Worked problems: a nanobody against an archaeal YbjN domain-containing protein

The target is a YbjN domain-containing protein from the TACK group of archaea; the chain shown may be one domain of it. The binder is a nanobody, a single antibody domain that meets its target mostly through three loops, CDR1, CDR2 and CDR3. Both chains are numbered sequentially from their first residue.

Target sequence: MLSEDLVKKVKDILDGMNVRYEEGKVKDATFLISLWRTDKWDELEIDIVISPGNLVVLFSTLPVSSEGRENWLLNKNWDYNFAHFATDISGNVIVVSNIRGEDVSEELMRLSLASIIRAADDLKEAIEEESGNTIR

The site lies mainly on the target's β-strands. Greasy residues (Phe31, Ile33, Leu35, Val57, Phe59) share it with acids (Glu22, Glu45, Asp47). At its edges are the lysines Lys25 and Lys27, and a loop carrying Ile89 and Ser90.

Starting nanobody, the first template: QVQLQESGGGLVQAGGSLRLSCAASAANLDNLTMGWYRQAPGKERAAAAAAFGDGSTFAADSVKGRFTISRDNAKNTVYLQMNSLKPEDTAVYYCAARSYSDPGYSYWGQGTQVTVSS

Here is the predicted structure of the unmutated complex.
């Protein structure tokens, strides 16, 4: 699939889902920024990158340090079929979902986005439980 | 590796203006989207504006029309022009450089405080 055809397909899917996004280009890739309101996040950024390598990467960089929660993050990765926790080079928690361009469909895009949102909400909930335990 | 240094924050009265600068130490920013994020007291860090390599920009609804991001590739510097500032704009502002090809490569500055008094 040509890169421009994949970009159009992804955008058509997002448009059909009534997802608002802003588009830009970086070198030979298309970068889409979408902002979501979830159960736990007033604003969750999910970025979608479409590269010439026939790959669509959906990810969210969370304002949460991975330090001190590495085992929790690794264990939680059993809970998500279409996304996983990772860390960026700055130590932020990220949630990532990868889709081959030839496999892109509305159904798979929905599953990937839902897995990212669920993982981000689970992490926020865990952080809130930690804060609620600050008695001393 | 990329190091980012913000500057230009400070105290300003409502209705005023500030210009934030973010100097990047990287030799090559071609693969990076540059952006500004902010964290208001008691809130999570949230996107304010982004500049893409093709010259297009993004601004969050809360700042659209008031904040303008620009990018000077010759100086490896990103600017955020903030006009018509409101007390609600009080936050720590972070510069970010984010890879489009590898989500593991996201770089963040230390932040600069902007305080808007009424």
């Amino acid at each position: 699939m040509l890169s421009e055809d994949l970009v159009k397909k992804v955008k058509d899917i997002l448009d059909g889902m009534n997802v608002r996004y802003e588009e830009g280009k970086v070198k030979d890739a298309t970068f889409l920024i979408s902002l979501w309101r979830t159960d736990k996040w007033d604003e969750l950024e999910i970025d979608i990158v479409i590269s010439p390598g026939n790959l669509v990467v959906l990810f969210s960089t969370l304002p949460v340090s991975s330090e001190g929660r590495e085992n929790w993050l690794l264990n939680k990765n059993w809970d998500y079929n279409f996304a996983h926790f990772a860390t960026d080079i700055s130590g932020n928690v990220i949630v990532v979902s990868n889709i081959r361009g030839e496999d892109v469909s509305e159904e798979l895009m929905r599953l990937s986005l839902a897995s990212i949102i669920r993982a981000a909400d689970d992490l926020k909930e865990a952080i809130e439980e930690e804060s609620g335990n600050t008695i001393r | 590796q990329v190091q980012l240094q913000e500057s230009g924050g400070g105290l300003v009265q409502a209705g005023g203006s500030l210009r934030l600068s973010c100097a990047a130490s990287a030799a090559n920013l071609d693969n990076l989207t540059m952006g500004w994020y902010r964290q208001a007291p008691g809130k999570e860090r949230a996107a304010a504006a982004a500049a893409f390599g093709d010259g297009s920009t993004f601004a969050a609804d809360s700042v659209k029309g008031r904040f303008t991001i620009s990018r000077d590739n010759a100086k490896n510097t990103v600017y955020l022009q903030m006009n018509s500032l409101k007390p609600e704009d009080t936050a720590v502002y972070y510069c970010a450089a984010r890879s489009y090809s590898d989500p593991g490569y996201s770089y963040w500055g230390q932040g600069t405080q902007v305080t808007v008094s009424s």

Every structure, contact and gain or loss described here is a computed estimate, not a laboratory measurement. Each mutant is compared with the template, the best design so far.

1. Q: In CDR2, binder Gly53 shares a backbone-to-backbone hydrogen bond with target Lys25, and binder Phe58 lies against target Glu22, Ile33 and Leu35. What does the mutant p.Gly53Asn/p.Phe58Leu do?

A: It is predicted to be strongly deleterious, so the template stands. Asn53 keeps the bond to Lys25, but Leu58 no longer reaches Leu35. Nearby, binder Asp54 loses its own backbone pairing with Lys25. Leucine is smaller than phenylalanine and has no ring, which may leave the greasy patch less well covered. The swaps came together, so neither can be blamed alone.

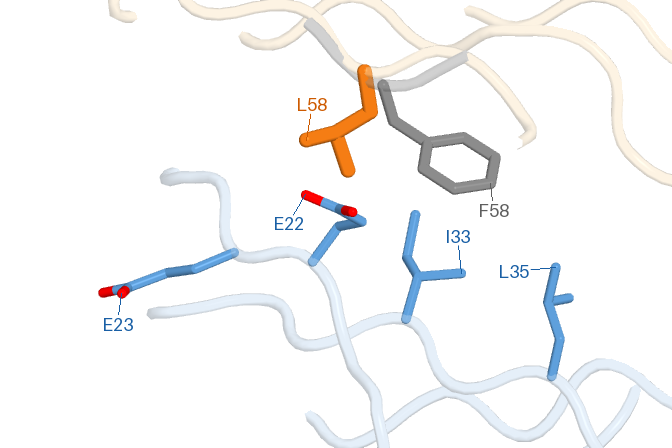
Close-up of p.Phe58Leu, with the old side chain in gray, the new one in orange and target residues Glu22, Glu23, Ile33 and Leu35 in blue. Only one of the repeated predictions is pictured each time, with dashes for its possible hydrogen bonds; only those that persist from model to model count as bonds in the text.

2. Q: Binder Arg98, in CDR3, forms salt bridges with target Glu45 and Asp47 and a hydrogen bond with target Thr61. Gly53 still pairs with Lys25. What follows from p.Gly53Arg/p.Arg98Phe?

A: This mutant, too, is predicted to be strongly deleterious, and the template is unchanged. Phe98 rests on Thr61 but gives up both salt bridges. Arg53 preserves the backbone bond to Lys25, while binder Asp54 loses its backbone pairing there. The contacts do not settle which swap is the costly one.

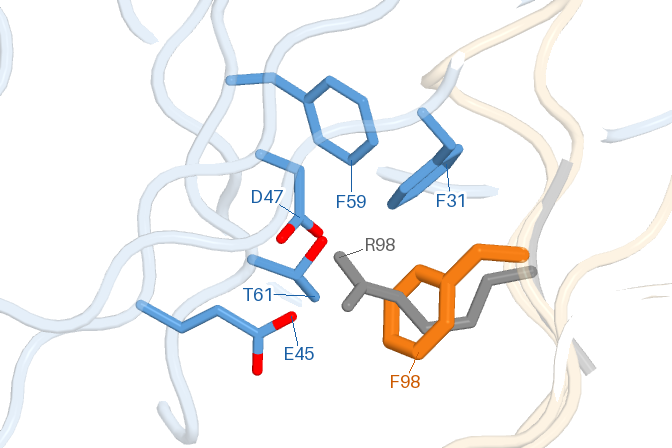
Close-up of p.Arg98Phe with target residues Phe31, Glu45, Asp47, Phe59 and Thr61.

3. Q: Binder Thr33, in CDR1, only grazes target Val26 and Phe31, and binder Ser99, in CDR3, only grazes Phe31 and Phe59. What is the effect of p.Thr33Arg/p.Ser99Tyr?

A: The pair is predicted to be beneficial and becomes the template. Arg33 now lies along target Phe31 and Ile33 and forms salt bridges with Glu45 and Asp47. Tyr99 still has only marginal contact with Phe31. Binder Arg98 lets go of Glu45, keeps Asp47 and settles against Phe59. Arginine's greater length probably explains the new reach at position 33, though the two swaps are not separated.

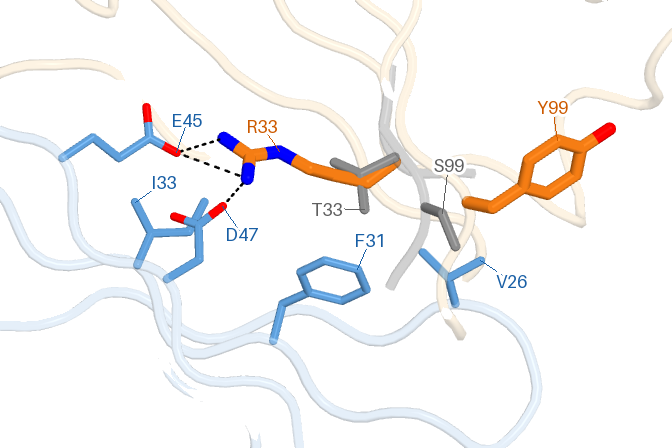
Close-up of p.Thr33Arg and p.Ser99Tyr with target residues Val26, Phe31, Ile33, Glu45 and Asp47.

4. Q: Binder Gly104, in CDR3, shares a backbone-to-backbone hydrogen bond with target Ile89. What happens in p.Gly104Pro?

A: The swap is predicted to be strongly deleterious, and the template stays. The bond to Ile89 disappears. Pro104 moves onto target Val57 and Phe59, but binder Pro103 loses its hold on those same two residues. Proline is poorly suited to backbone pairing, which likely accounts for at least part of the loss.

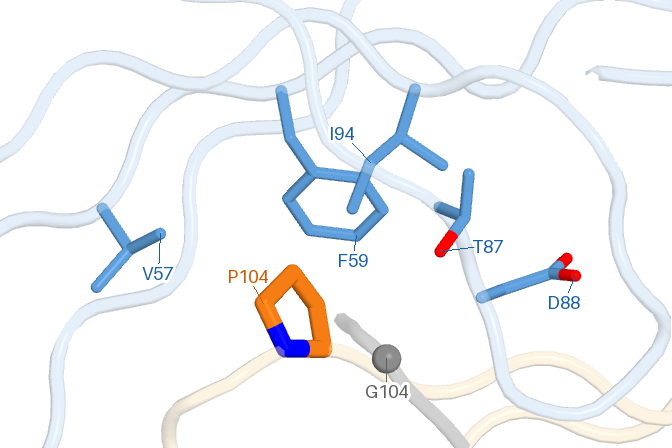
Close-up of p.Gly104Pro with target residues Val57, Phe59, Thr87, Asp88 and Ile94.

5. Q: Gly53 keeps its backbone bond to target Lys25, and binder Tyr105, in CDR3, lies against target Ile89. What does p.Gly53Leu/p.Tyr105His bring?

A: A strongly deleterious effect is predicted, leaving the template in place. Leu53 loses the Lys25 bond and leans on target Val26 instead, while His105 hardly reaches Ile89. The backbone bond from binder Ala47 to target Glu43 also goes. Histidine is smaller and more polar than tyrosine, so it may suit greasy Ile89 less well, but the two swaps cannot be told apart.

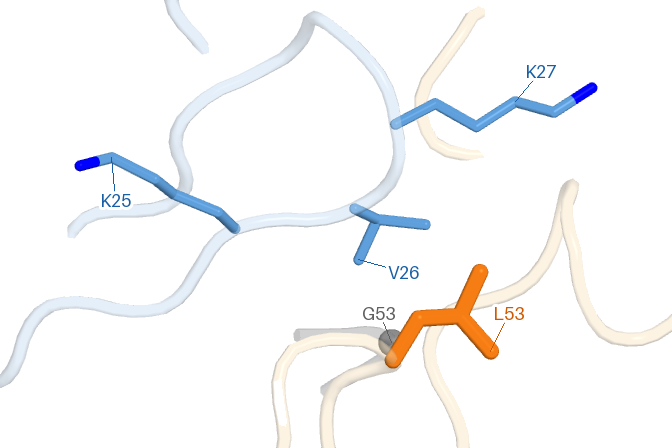
Close-up of p.Gly53Leu with target residues Lys25, Val26 and Lys27.

6. Q: In CDR1, binder Asn31 sits near target Val26 and Lys27 without firm contact, and binder Leu32 is similarly loose beside Val26. What does p.Asn31Asp/p.Leu32Tyr change?

A: The mutant is predicted to be beneficial and is carried forward as the template. Asp31 gains a salt bridge with target Lys27, whereas Tyr32 remains only close to Val26. Binder Tyr100 gives up its contact with target Phe31. The pairing of opposite charges at position 31 is the likeliest source of the gain, although Tyr32 arrived with it.

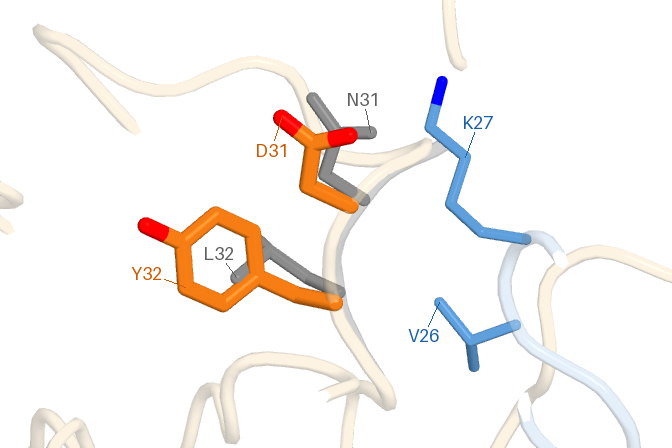
Close-up of p.Asn31Asp and p.Leu32Tyr with target residues Val26 and Lys27.

7. Q: Binder Asp54, in CDR2, holds target Lys25 by a backbone-to-backbone bond, a side-chain bond to the lysine's backbone, and direct packing. Tyr32 merely skirts Val26. What does p.Tyr32Val/p.Asp54Val do?

A: It is predicted to be strongly deleterious, so the template does not move. Val54 keeps no steady contact with the target, and Val32 touches no more than Tyr32 did. Elsewhere, binder Phe58 loses Leu35 and binder Arg98 loses its bond to Thr61. Valine's side chain cannot hydrogen-bond, which fits the loss at Lys25, but the Tyr32 swap may contribute.

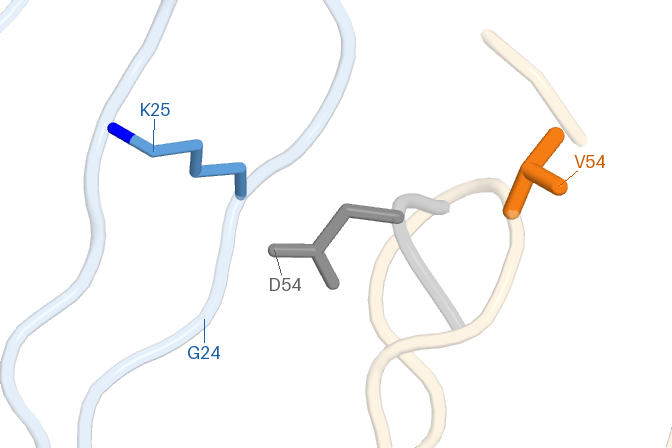
Close-up of p.Asp54Val with target residues Gly24 and Lys25.

8. Q: Arg33 now covers target Phe31 and Ile33 and bridges to Glu45 and Asp47. What if it becomes tyrosine, p.Arg33Tyr?

A: The swap is predicted to be neutral, and the template keeps Arg33. Tyr33 still covers Phe31 and Ile33 but has no salt bridge to either acid. Binder Glu44 gains a side-chain bond to the backbone of target Asp42, while binder Phe58 loses Leu35. Tyrosine's aromatic ring may make up for the missing charge pairs.

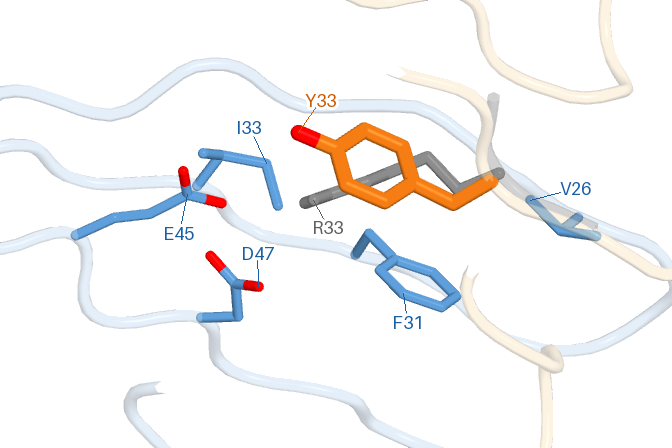
Close-up of p.Arg33Tyr with target residues Val26, Phe31, Ile33, Glu45 and Asp47.

9. Q: Tyr99, in CDR3, has only a fleeting contact with target Phe31. Does removing its hydroxyl, in p.Tyr99Phe, matter?

A: The mutant is predicted to be neutral, and the template is retained. Phe99 has the same slight contact with Phe31, and nothing else at the interface shifts. The hydroxyl probably does little here.

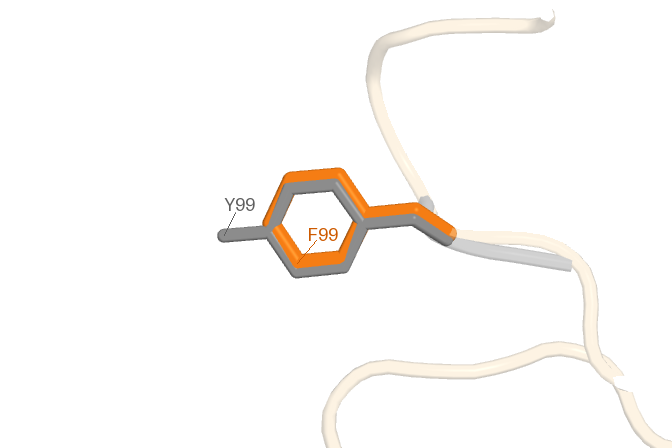
Close-up of p.Tyr99Phe, where no target residue is close enough to be drawn.

10. Q: Asp31 holds its salt bridge with target Lys27, and its CDR1 neighbor Asp30 hovers near Val26 and Lys27. What results from p.Asp30Pro/p.Asp31Gly?

A: A deleterious effect is predicted, though not among the most severe, and the template persists. Pro30 and Gly31 both stay near Val26 and Lys27, but the salt bridge is gone. Binder Arg33 loses Ile33 and binder Ala47 loses its backbone bond to Glu43. New contacts, including a salt bridge from binder Lys64 to target Glu22, do not make up the difference. Losing negative charge beside Lys27 is a reasonable explanation, with the two swaps unseparated.

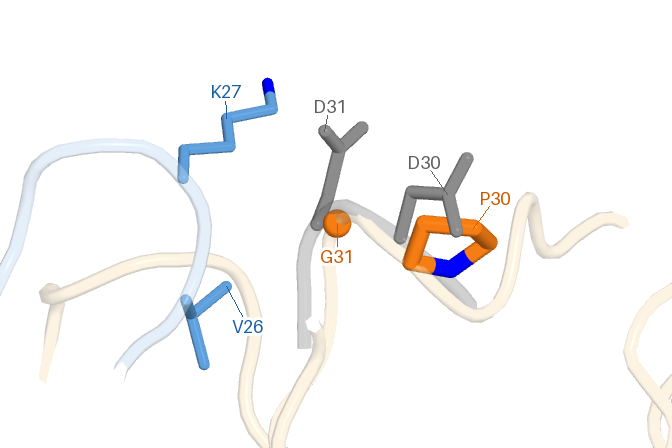
Close-up of p.Asp31Gly and p.Asp30Pro with target residues Val26 and Lys27.

11. Q: Binder Phe52, in CDR2, nestles against target Gly24, Val26, Phe31 and Ile33. How does p.Phe52Tyr fare?

A: It is predicted to be neutral, with no change of template. Tyr52 keeps Gly24, Val26 and Phe31 and loses only Ile33. The two side chains are both aromatic and close in size, which probably explains the small effect.

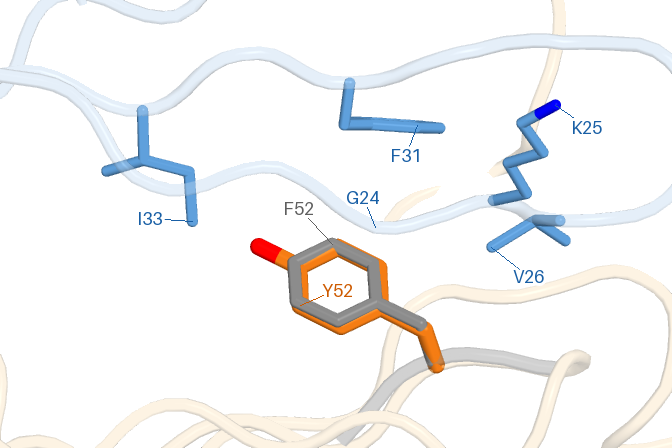
Close-up of p.Phe52Tyr with target residues Gly24, Lys25, Val26, Phe31 and Ile33.

12. Q: Arg33 covers Phe31 and Ile33 and bridges to Glu45 and Asp47, while binder Pro103, in CDR3, rests on target Val57 and Phe59. What does p.Arg33Asp/p.Pro103Ala do?

A: The mutant is predicted to be strongly deleterious, and the template remains. Asp33 keeps only Phe31, and Ala103 keeps only Phe59. Bonds are also lost from Ala47 to Glu43, Arg98 to Thr61 and Gly104 to Ile89. A negative charge near the acids Glu45 and Asp47 is probably unwelcome, but the smaller Ala103 may share the blame.

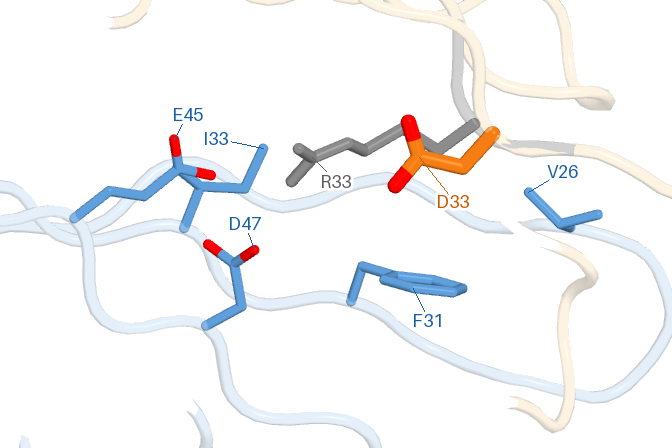
Close-up of p.Arg33Asp with target residues Val26, Phe31, Ile33, Glu45 and Asp47.

13. Q: Gly53 has its backbone bond to Lys25, and Tyr105 lies on Ile89. What is the result of p.Gly53Asn/p.Tyr105Phe?

A: Together these swaps are predicted to be neutral, and the template holds. Asn53 keeps the Lys25 bond and Phe105 keeps Ile89. Binder Ser56 gains a side-chain bond to the backbone of target Glu23, while Ala47 loses its bond to Glu43. Phenylalanine retains the ring that meets Ile89, a likely reason for the tolerance. Asn53 was also in the first mutant, so this result shifts suspicion there toward Leu58, though the template has since changed.

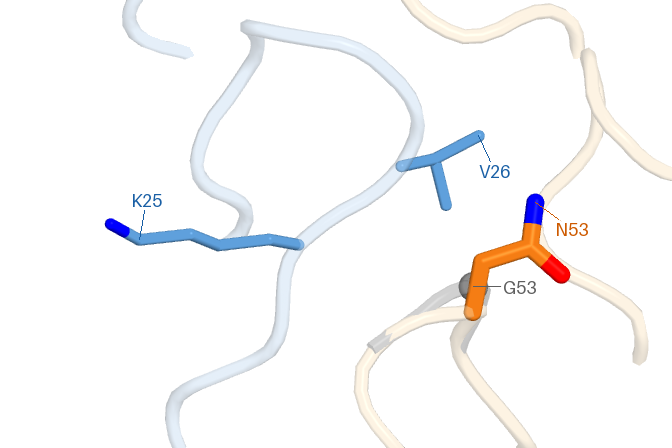
Close-up of p.Gly53Asn with target residues Lys25 and Val26.

14. Q: In the present template, Arg98 lies against target Phe31 and Phe59, bridges to Asp47 and hydrogen-bonds to Thr61. What does p.Arg98Phe do on its own?

A: It is predicted to be beneficial and becomes the template. Phe98 keeps Phe59 and gives up the other three contacts. An aromatic ring suits Phe59, and binder Arg33 still supplies positive charge to Glu45 and Asp47, which may be why the loss is affordable. The second mutant joined this swap to Gly53Arg, so Arg53 now looks the likelier problem there, with the caution that the templates differ.

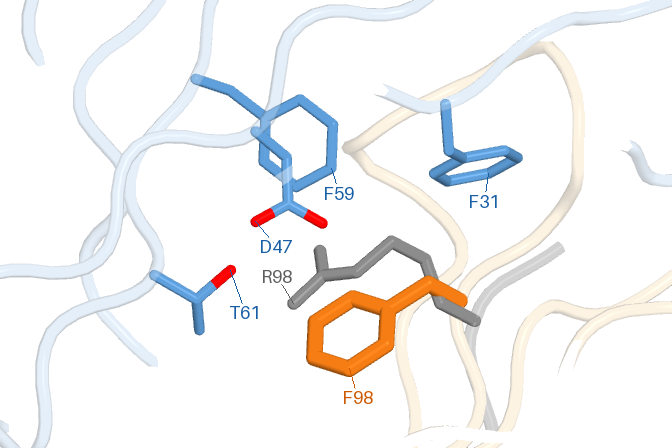
Close-up of p.Arg98Phe with target residues Phe31, Asp47, Phe59 and Thr61.

15. Q: Binder Tyr100, in CDR3, spans target Val26, Lys27 and Ala29, and Arg33 serves as before. What follows from p.Arg33Asp/p.Tyr100Gln?

A: The pair is predicted to be strongly deleterious, and the template stays. Asp33 keeps Phe31 but loses Ile33 and both salt bridges. Gln100 retains only Lys27. Glutamine is polar and lacks a ring, so it probably covers Val26 and Ala29 poorly, while Asp33 again puts negative charge near acids. The shares of the two are unknown.

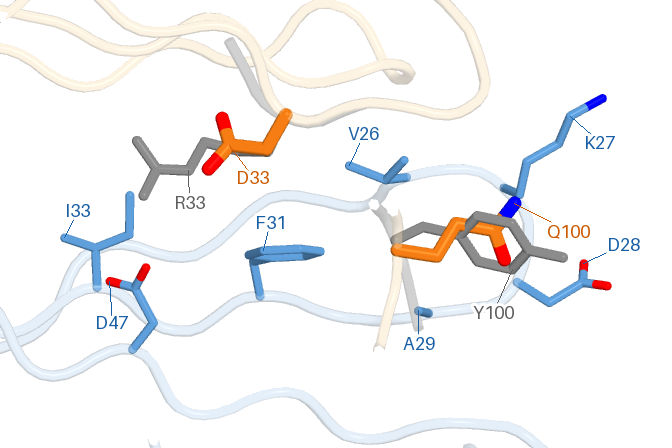
Close-up of p.Tyr100Gln and p.Arg33Asp with target residues Val26, Lys27, Asp28, Ala29, Phe31, Ile33 and Asp47.

16. Q: Tyr100 spans Val26, Lys27 and Ala29, and binder Tyr107, in CDR3, lies on Ile89. What does p.Tyr100Phe/p.Tyr107Arg change?

A: The mutant is predicted to be neutral, and the template is kept. Phe100 holds all three of its neighbors, and Arg107 still lies on Ile89. A backbone bond to target Ser90 passes from binder Ser106 to binder Trp108. At position 100 the ring, rather than the hydroxyl, seems to do the work.

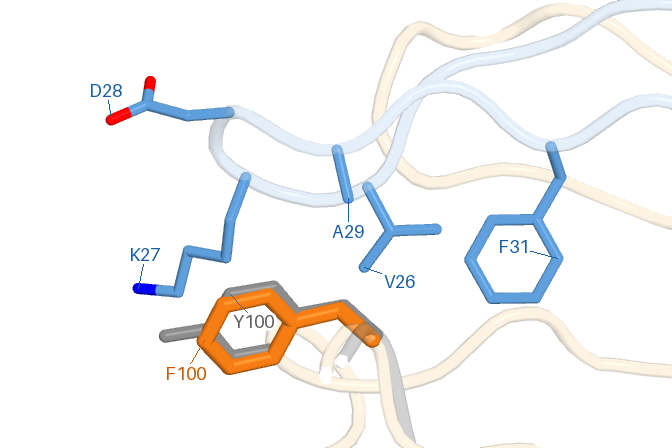
Close-up of p.Tyr100Phe with target residues Val26, Lys27, Asp28, Ala29 and Phe31.

The best design is therefore the template set by p.Arg98Phe. It differs from the start by p.Asn31Asp, p.Leu32Tyr, p.Thr33Arg, p.Arg98Phe and p.Ser99Tyr, and the five together are predicted to be strongly beneficial.

Final nanobody: QVQLQESGGGLVQAGGSLRLSCAASAANLDDYRMGWYRQAPGKERAAAAAAFGDGSTFAADSVKGRFTISRDNAKNTVYLQMNSLKPEDTAVYYCAAFYYSDPGYSYWGQGTQVTVSS

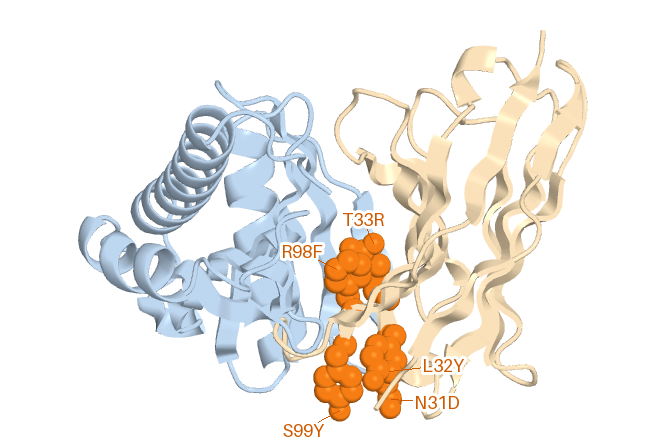
The whole final complex, with the target in pale blue, the binder in pale orange and the side chains that differ from the start as orange spheres.

What does this target want from a binder? At position 33, the predictions favor a long side chain that covers target Phe31 and Ile33. Arginine and tyrosine score alike there, so the salt bridges to Glu45 and Asp47 seem helpful but not essential. Aspartate appears in two strongly deleterious mutants, each time with a partner swap. At position 31, they favor a negative charge facing target Lys27.

Aromatic rings are favored at 52, 98 and 100, against the greasy strands. Tyrosine and phenylalanine are interchangeable at 52, and apparently at 100. Phe58 and Tyr105 also look worth keeping aromatic, though their poorer replacements were never tried alone. Position 99 tolerates loss of its hydroxyl.

The backbone bonds at the edges deserve protection. Proline at 104 is the clearest thing to avoid, since it was tested alone. Asp54, with its several holds on Lys25, is best left in place. Position 53 accepts asparagine in one pairing, while arginine and leucine there accompany strong predicted losses.